# Varying an antibody Fv against a Lactobacillus helix-turn-helix regulator

The target is a helix-turn-helix transcriptional regulator from Lactobacillus, possibly just one domain of the protein.

Target sequence: MDKNCSINTVCNNLNISRSYLYTLFIKKINLSPRSFLKQLRINEAKKKLCNTEASIGQIAKEVGFLNQFNFTRSFKNSLELSPKNYRKIYKNK

Starting Fv: VH: QVQLVESGPGRVKPSQTLSLTCTVSGDSLNNIFIRLNWIRQPAGKELEWIGRIEATGSTDYNPSLKSRVTISVDRSKNEFSLTLNSVTAADTAVYFCGRAREKRAISYWGQGTLVTVSS VL: AIQMTQSPSTLSASVGDRVTITCRASQDVGVYLAWYQQKPGKAPKLLIYDAILLRSGVPTRFSGSGSGTEFTLTISSLQPDDFASYYCQQTKNPPTFGRGTKVEIK

A model of the two together, with the target as the first chain:
């Protein structure tokens, strides 16, 4: 899901309407589907940081970010910790 | 940027219910990694974690308090709350709300509110 | 529950001293450990998170070390603003605090 990935892709993968997805996010989490997708990508990146030896740039592309800069910024905004430091701290625990 | 403020009555009678609200300013409640915590500290004693709630409404409680505690969130008001039933004098403490990312440190604390349990 | 044994309970020190506070967990908590400073009548303030990481805005004289069951907070050169109580917290399951260390002027 690394190009033109969107709300439509989430809806198709889950076989739900865009309206239903939007209602679920608004009522349950107060997040737009696009913002929720970004956070799911960050959550998947956490797993790859801990379970693989892939580079930060490779993980960024694997979870659907256009580049490492956008990934690192989004990861820091979500978790208040860089991807590099997250791996350093949590991989061997 | 993120600011938390506790509010509620400062005095509660024994056997009644303690209810507190934490008002959050900022946009941190819209993050699935956020954990919203309640913590208390009796005068001169240790800090005690009461519980937490995440953006989805899922809760985790201190086992020693679990039978009496409920934490909830109201996203429309950007608030989360604590309810503690059947209070006794042992529940007299300063109560803090706090925000963490996942199972990590509480990086933002409210200033605290004293709740006294007395007749 | 995971017990946190913090020592010493009280420490008398002078400005300029190197101060070391220890915290031992009854079970392995990995890096899920925080250090807080608390002054009378105030909320705790986070100093160190994830056992070793310094929070932005906290002076570099503060440092944390350890993992697993044994952790240390060090103040390399004590300043007047550092006279306070210090608490460790394991954040793994369920979160528990040490009993605190009061750092007093001597």
């Amino acid at each position: 899901m690394d190009k033109n990935c969107s709300i439509n892709t989430v809806c198709n993968n889950l076989n739900i309407s865009r309206s239903y997805l939007y209602t679920l996010f608004i009522k349950k989490i107060n997040l737009s589907p696009r913002s929720f997708l970004k956070q799911l990508r960050i959550n998947e990146a956490k797993k790859k940081l801990c379970n693989t030896e892939a580079s930060i740039g490779q993980i960024a592309k694997e979870v659907g970010f256009l580049n490492q800069f956008n990934f690192t910024r989004s990861f820091k905004n979500s978790l208040e910790l860089s991807p590099k430091n997250y791996r350093k701290i949590y991989k061997n625990k | 940027q993120v600011q938390l403020v506790e509010s509620g009555p400062g005095r509660v009678k024994p056997s009644q219910t303690l209810s507190l609200t934490c008002t959050v300013s900022g946009d941190s409640l819209n993050n699935i990694f956020i954990r919203l915590n309640w913590i208390r500290q009796p005068a001169g004693k240790e800090l005690e974690w009461i519980g937490r709630i995440e953006a989805t409404g899922s809760t985790d409680y201190n086992p020693s308090l679990k039978s009496r505690v409920t934490i909830s969130v109201d996203r429309s008001k950007n608030e989360f709350s604590l309810t503690l039933n059947s209070v006794t004098a042992a529940d007299t403490a300063v109560y803090f709300c706090g925000r963490a990312r996942e199972k990590r440190a509480i990086s933002y604390w409210g200033q605290g509110t004293l709740v006294t349990v007395s007749s | 529950a995971i017990q946190m044994t913090q020592s010493p309970s009280t420490l008398s020190a002078s400005v300029g001293d190197r101060v070391t506070i220890t915290c031992r967990a009854s079970q392995d908590v990995g890096v899920y450990l925080a250090w807080y400073q608390q002054k009378p009548g105030k909320a705790p303030k986070l100093l160190i998170y994830d056992a070793i990481l310094l929070r932005s805005g906290v002076p570099t004289r503060f440092s944390g070390s350890g993992s697993g069951t044994e952790f240390t907070l060090t103040i390399s050169s004590l300043q007047p603003d550092d006279f306070a109580s210090y608490y460790c917290q394991q954040t793994k399951n369920p979160p528990t605090f040490g009993r605190g260390t009061k750092v007093e002027i001597k």

The site combined helical target residues, including Ile29, Gln39, Lys46, Ser78, Leu79, Ile89 and Tyr90, with loop residues such as Glu80 and Leu81. Antibody residues are prefixed H: (heavy chain) or L: (light chain) and numbered sequentially along each chain; unprefixed residues belong to the target.

All structures and effects on binding here came from computation, not measurement. Each variant was built on, and compared with, the best design so far, called the working design.

## 1. H:Arg104Lys

With H:Arg104Lys in CDR-H3, computed binding went down sharply. The arginine had hydrogen-bonded to the Leu79 backbone and lain against Leu81, whereas the variant could not be placed reliably. Lysine keeps the charge, so arginine's reach and flat, hydrogen-bonding guanidinium group probably mattered.

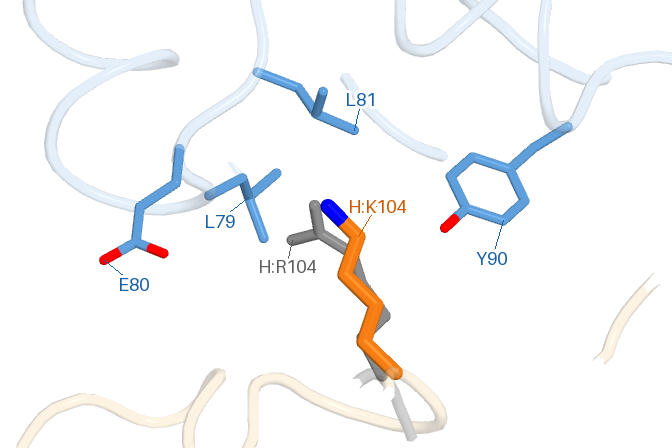
H:Arg104Lys near Leu79, Glu80 and Leu81, with the old side chain gray, the new one orange and target residues blue. In every panel, a dashed line is a polar contact in that particular model; some don't hold up in repeat predictions, and the text doesn't count them.

## 2. H:Ala55Phe

H:Ala55Phe in CDR-H2 left predicted binding about level and was not kept. Both side chains touched Ile29, while framework H:Arg75 lost its contacts with Lys28. The extra hydrophobic bulk apparently brought no net benefit.

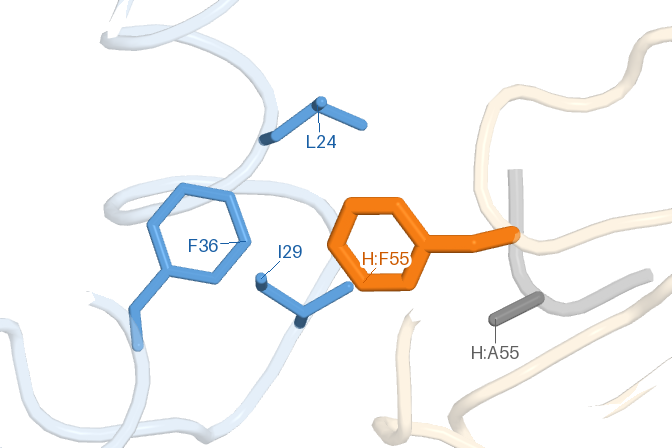
H:Ala55Phe with Leu24, Ile29 and Phe36.

## 3. H:Asn30Arg and H:Phe33Ile

Together, H:Asn30Arg and H:Phe33Ile in CDR-H1 were predicted to diminish binding greatly. H:Asn30 had touched target Asn30 and hydrogen-bonded through its backbone to Gln39. H:Phe33 had nestled among Gln39, Ile42, Asn43, Ser78 and Leu79. No dependable complex emerged. Isoleucine may fill the ring's space poorly, but either change could have been responsible.

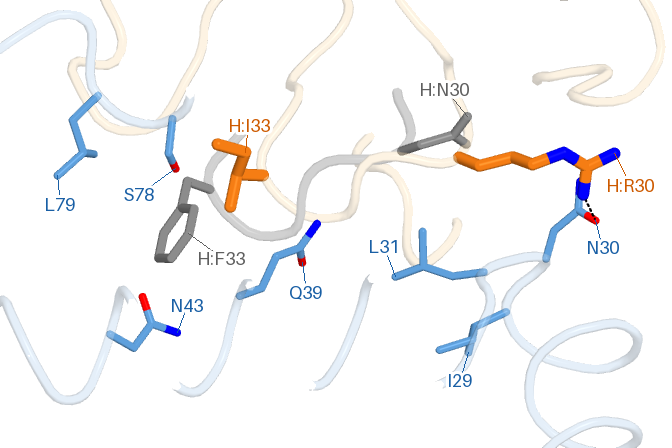
H:Asn30Arg and H:Phe33Ile near target Asn30, Gln39, Asn43 and Leu79.

## 4. L:Leu53Ile

After L:Leu53Ile in CDR-L2, the modelled interaction was about as strong as before, and leucine stayed. Either isomer rested on Ile89, suggesting that this hydrophobic contact tolerates different branching, although several contacts shifted elsewhere.

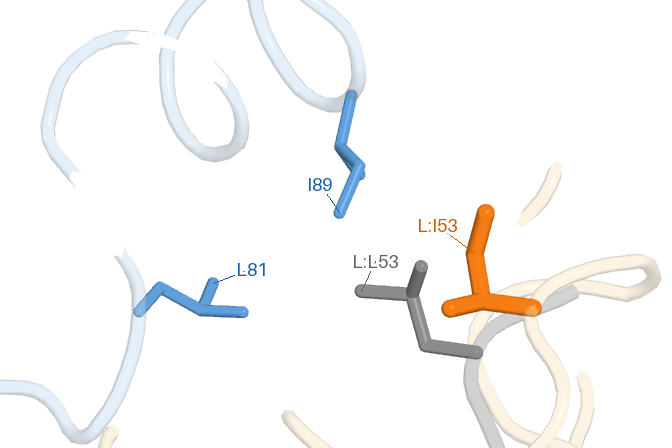
L:Leu53Ile beside Leu81 and Ile89.

## 5. H:Phe33Ile and H:Arg101Trp

The variant with H:Phe33Ile and H:Arg101Trp was expected to be a far weaker binder. In CDR-H3, H:Arg101 had formed a salt bridge with Glu80 and hydrogen bonds to the Asn77 and Ser78 backbones. The variant's position on the target was uncertain. Tryptophan cannot form that bridge, but the loss of the H:Phe33 ring could also explain the drop.

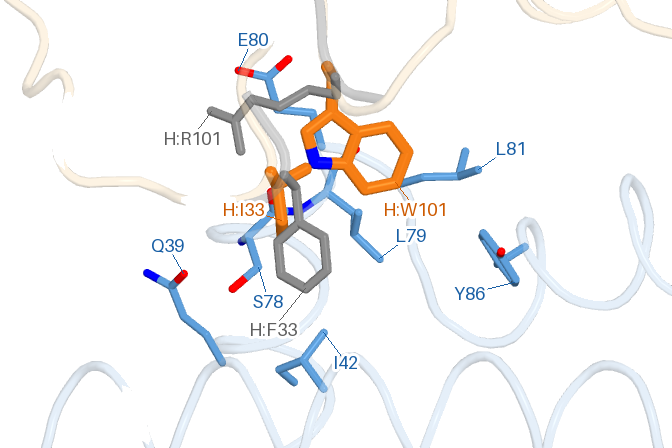
H:Phe33Ile and H:Arg101Trp laid onto the earlier design's pose, near Gln39, Ser78, Leu79 and Glu80.

## 6. H:Phe33Leu and H:Arg104Tyr

Combining H:Phe33Leu with H:Arg104Tyr made the modelled interaction much weaker. The changes replaced both the ring beside Ile42 and the arginine bonded to the Leu79 backbone, and no credible arrangement was found. Since even lysine had been poorly tolerated at H:104, leucine cannot be singled out.

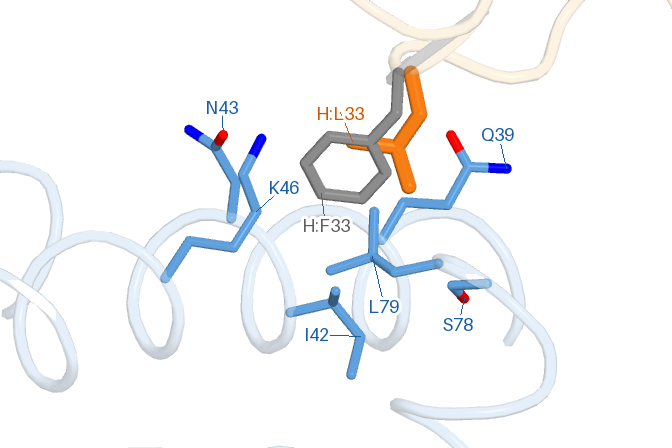
H:Phe33Leu among Gln39, Ile42, Asn43 and Leu79.

## 7. H:Glu102Arg

Computed binding fell steeply with H:Glu102Arg in CDR-H3. The glutamate had made a salt bridge with Lys46 and leaned on Leu79; with arginine, the complex could not be modelled with confidence. Reversing the charge likely turned attraction to Lys46 into repulsion.

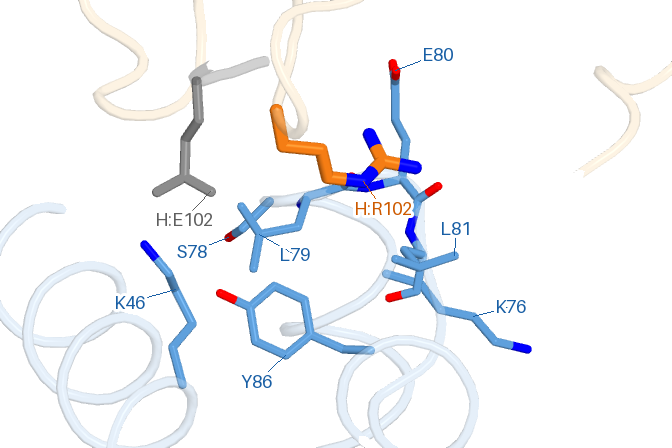
H:Glu102Arg laid onto the earlier design's pose, near Lys46, Leu79 and Glu80.

## 8. H:Ser107Lys and L:Asp50Ile

H:Ser107Lys in CDR-H3 and L:Asp50Ile in CDR-L2 were jointly predicted to diminish binding. Lysine formed a salt bridge with Glu80, which serine had only grazed. Isoleucine kept the aspartate's contact with Ile89 but lost its packing and hydrogen bond with Tyr90, and L:Val31 lost touch with both residues. Whichever change was responsible, a new salt bridge did not ensure a gain.

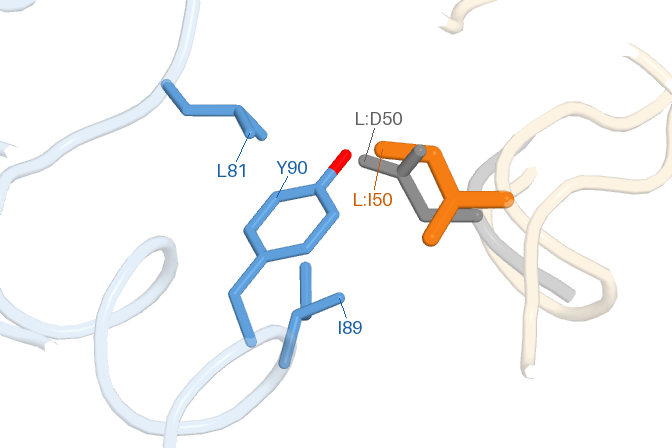
L:Asp50Ile with Leu81, Ile89 and Tyr90.

## 9. L:Val31Ala

L:Val31Ala in CDR-L1 was predicted to boost binding, and this variant became the working design. Valine had pressed against Ile89 and Tyr90, which alanine hardly reached. Elsewhere, H:Ile32 lost contact with Phe36 and H:Arg75 stopped packing against Lys28. The contacts do not explain the gain.

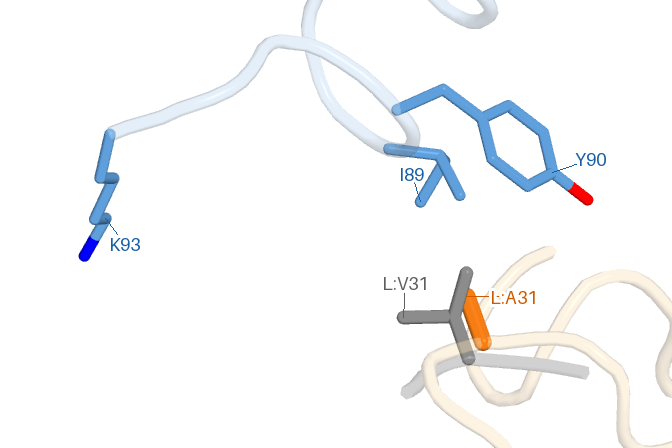
L:Val31Ala near Ile89, Tyr90 and Lys93.

## 10. H:Ser107Phe

H:Ser107Phe made little difference to computed binding and was dropped. In the new working design, the serine hydrogen-bonded to Glu80. Phenylalanine lay against Glu80 instead, H:Arg101 lost its salt bridge there, and H:Ile32 regained Phe36. Added packing may have offset the lost polar contacts.

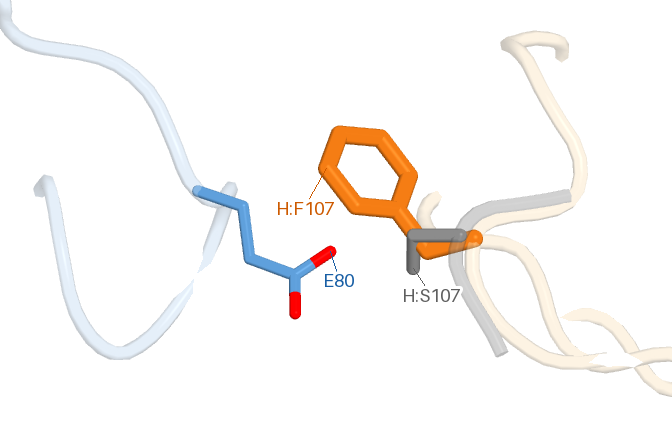
H:Ser107Phe next to Glu80.

## 11. H:Phe33Leu and L:Asp50Arg

With H:Phe33Leu and L:Asp50Arg, the Fv was expected to be a much weaker binder. The phenylalanine had filled its patch around Ile42, and the aspartate had touched Ile89 and hydrogen-bonded to Tyr90. No trustworthy binding mode remained. Loss of the ring was again a plausible cause, though the long, positive arginine could have contributed.

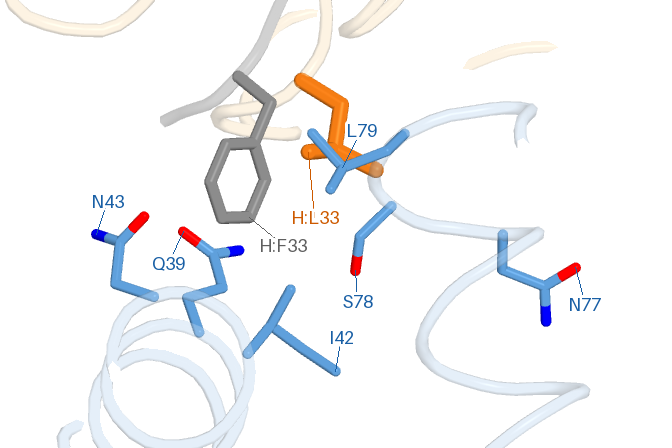
H:Phe33Leu laid onto the earlier design's pose, among Gln39, Ile42, Asn43 and Leu79.

## 12. H:Arg101Ile and L:Leu33Phe

The modelled interaction got stronger with H:Arg101Ile and L:Leu33Phe, and both changes entered the working design. Isoleucine kept the arginine's packing against Leu79 and Glu80 but gave up the Glu80 salt bridge and the hydrogen bond to the Ser78 backbone. Neither residue at L:33, in CDR-L1, touched the target consistently.

Meanwhile, H:Asn30 and H:Asn31 recovered their starting hydrogen bonds to Gln39 and Ser78. CDR-H1 may have settled better, but neither change can be credited alone.

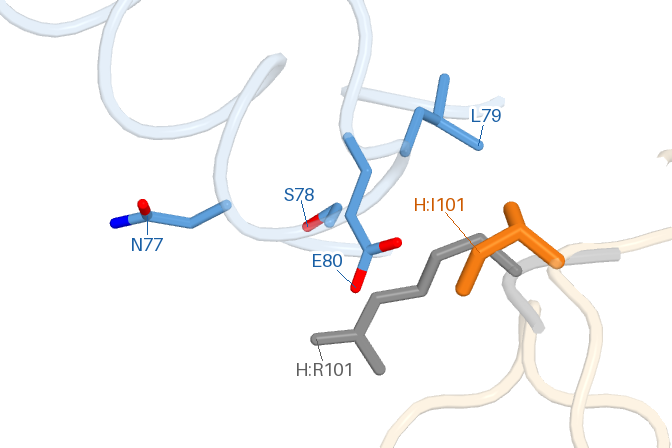
H:Arg101Ile with Asn77, Ser78, Leu79 and Glu80.

## 13. H:Glu54Ser

Predicted binding held steady with H:Glu54Ser in CDR-H2, so glutamate remained. Neither side chain made lasting contact with the target, which probably explains why removing the charge mattered little.

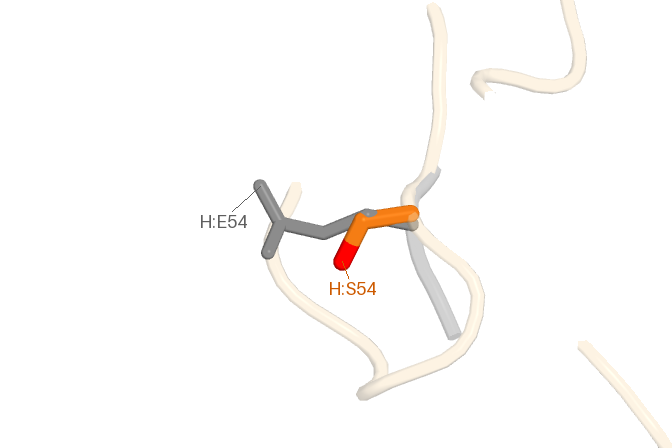
H:Glu54Ser, with no target residue close enough to be drawn.

## 14. H:Asn31Phe and L:Leu53Pro

H:Asn31Phe with L:Leu53Pro sent computed binding far down. Phenylalanine could not reproduce the asparagine's hydrogen bond to the Ser78 backbone and found no steady contact of its own. Proline only brushed Ile89, where leucine had packed. H:Asn30 also lost its bond to Gln39, and H:Arg75 left Ile29. Both chains thus lost contacts, and the blame cannot be divided.

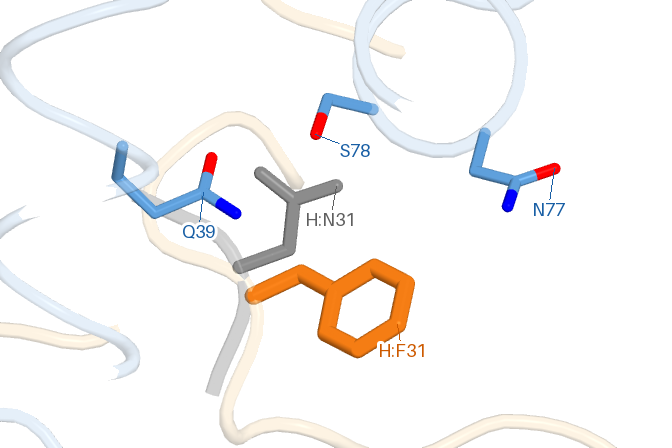
H:Asn31Phe near Gln39, Asn77 and Ser78.

## 15. H:Ala100Ser

The H:Ala100Ser variant was expected to bind about as well as the working design and was not adopted. This CDR-H3 position had no persistent target contact before or after, so the hydroxyl gained no partner there. H:Asn30 lost contact with Leu31, at no evident cost.

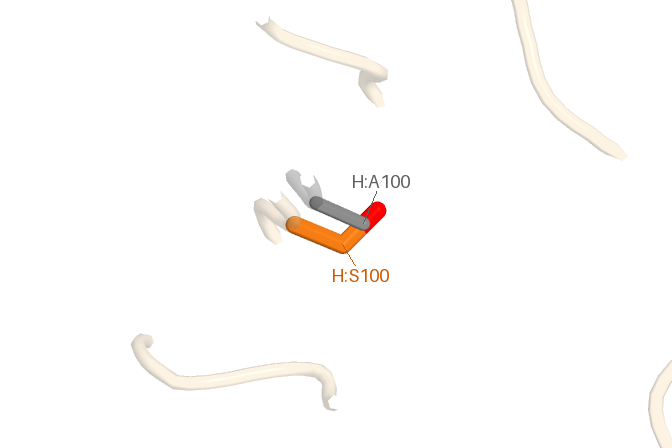
H:Ala100Ser, with no target residue near enough to show.

## 16. L:Asp50Thr

L:Asp50Thr left the modelled interaction essentially unchanged and was set aside. Aspartate had touched and hydrogen-bonded to Tyr90; threonine rested against Ile89 instead, while H:Arg75 gained a hydrogen bond to the Lys28 backbone. The Tyr90 bond appeared replaceable.

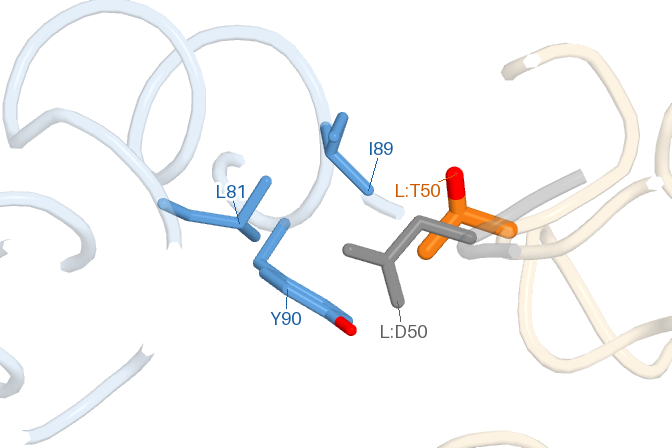
L:Asp50Thr beside Leu81, Ile89 and Tyr90.

## 17. L:Ala31Ile

Computed binding barely moved with L:Ala31Ile, and alanine was retained. Isoleucine packed against Tyr90, which alanine had scarcely touched. H:Arg104 gained a hydrogen bond to Tyr90 and H:Arg75 one to Lys28, while H:Phe33 lost contact with Gln39. Tolerance of isoleucine argued against small size alone explaining alanine's earlier advantage.

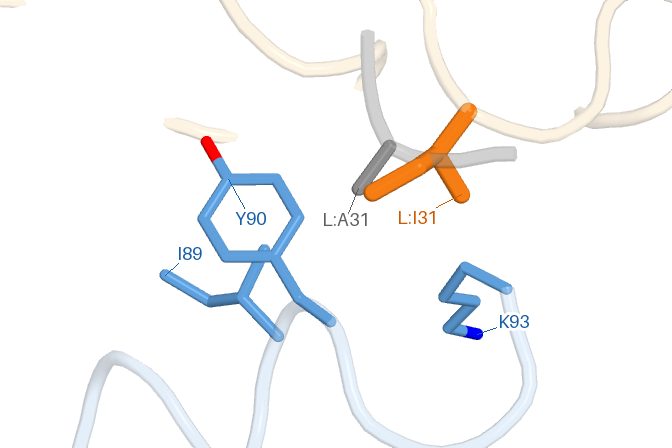
L:Ala31Ile with Ile89, Tyr90 and Lys93.

## 18. L:Asp50Val

L:Asp50Val was predicted to preserve binding and was not carried forward. Like threonine, valine traded the Tyr90 contacts for packing against Ile89, and H:Asn31 added packing against Ser78. Neither a charge nor a hydrogen bond seemed necessary at L:50 in this background.

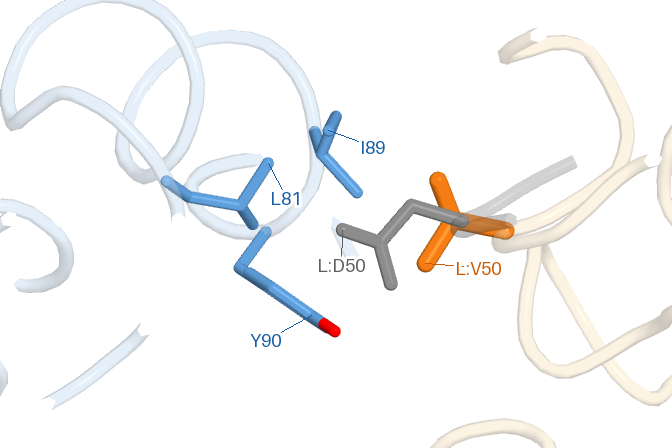
L:Asp50Val near Leu81, Ile89 and Tyr90.

## The resulting design

The best design was variant 12, carrying H:Arg101Ile, L:Val31Ala and L:Leu33Phe. It was expected to be a far stronger binder than the starting Fv, although its interface was predicted with only moderate confidence.

Final Fv: VH: QVQLVESGPGRVKPSQTLSLTCTVSGDSLNNIFIRLNWIRQPAGKELEWIGRIEATGSTDYNPSLKSRVTISVDRSKNEFSLTLNSVTAADTAVYFCGRAIEKRAISYWGQGTLVTVSS VL: AIQMTQSPSTLSASVGDRVTITCRASQDVGAYFAWYQQKPGKAPKLLIYDAILLRSGVPTRFSGSGSGTEFTLTISSLQPDDFASYYCQQTKNPPTFGRGTKVEIK

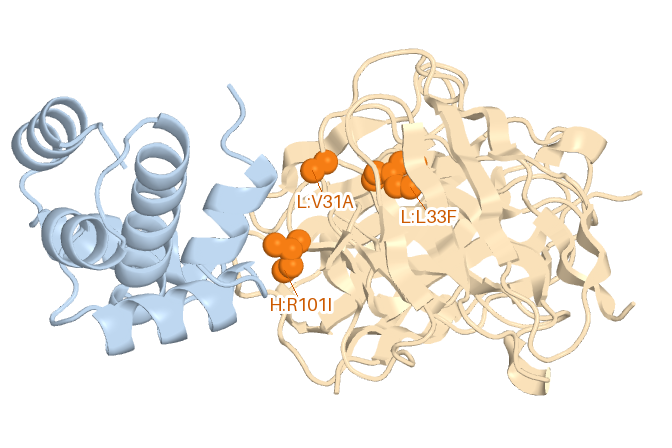
The whole final complex, with the target pale blue, the Fv pale orange and side chains that differ from the start as orange spheres.

## What this target wants from a binder

The predictions most clearly favored two CDR-H3 residues: an acidic side chain at H:102 facing Lys46, and arginine at H:104 reaching the Leu79 backbone and Leu81. They favored avoiding charge reversal at the former and even lysine at the latter. Nearby, H:Arg99 paired with Glu80 but was never varied. H:101 could do without its charge, with isoleucine packing on Leu79 and Glu80, at least alongside L:Phe33.

In CDR-H1, the predictions favored keeping the H:Phe33 ring against Ile42, Leu79 and their neighbors. Every variant with leucine or isoleucine there fared far worse, although each carried a second change. They also favored preserving the hydrogen bonds from H:Asn31 to Ser78 and from the H:Asn30 and H:Ile32 backbones to Gln39.

The light chain's contact with Ile89 and Tyr90, made by L:Tyr32, L:Asp50 and L:Leu53, was more permissive where tested. Aspartate, threonine or valine served at L:50, and leucine or isoleucine at L:53. At L:31, alanine was favored over valine and later matched by isoleucine. Arginine or isoleucine at L:50 and proline at L:53 appeared only in pairs with weaker predicted binding, so they warrant caution. Added bulk at H:55 or H:107 brought no predicted gain.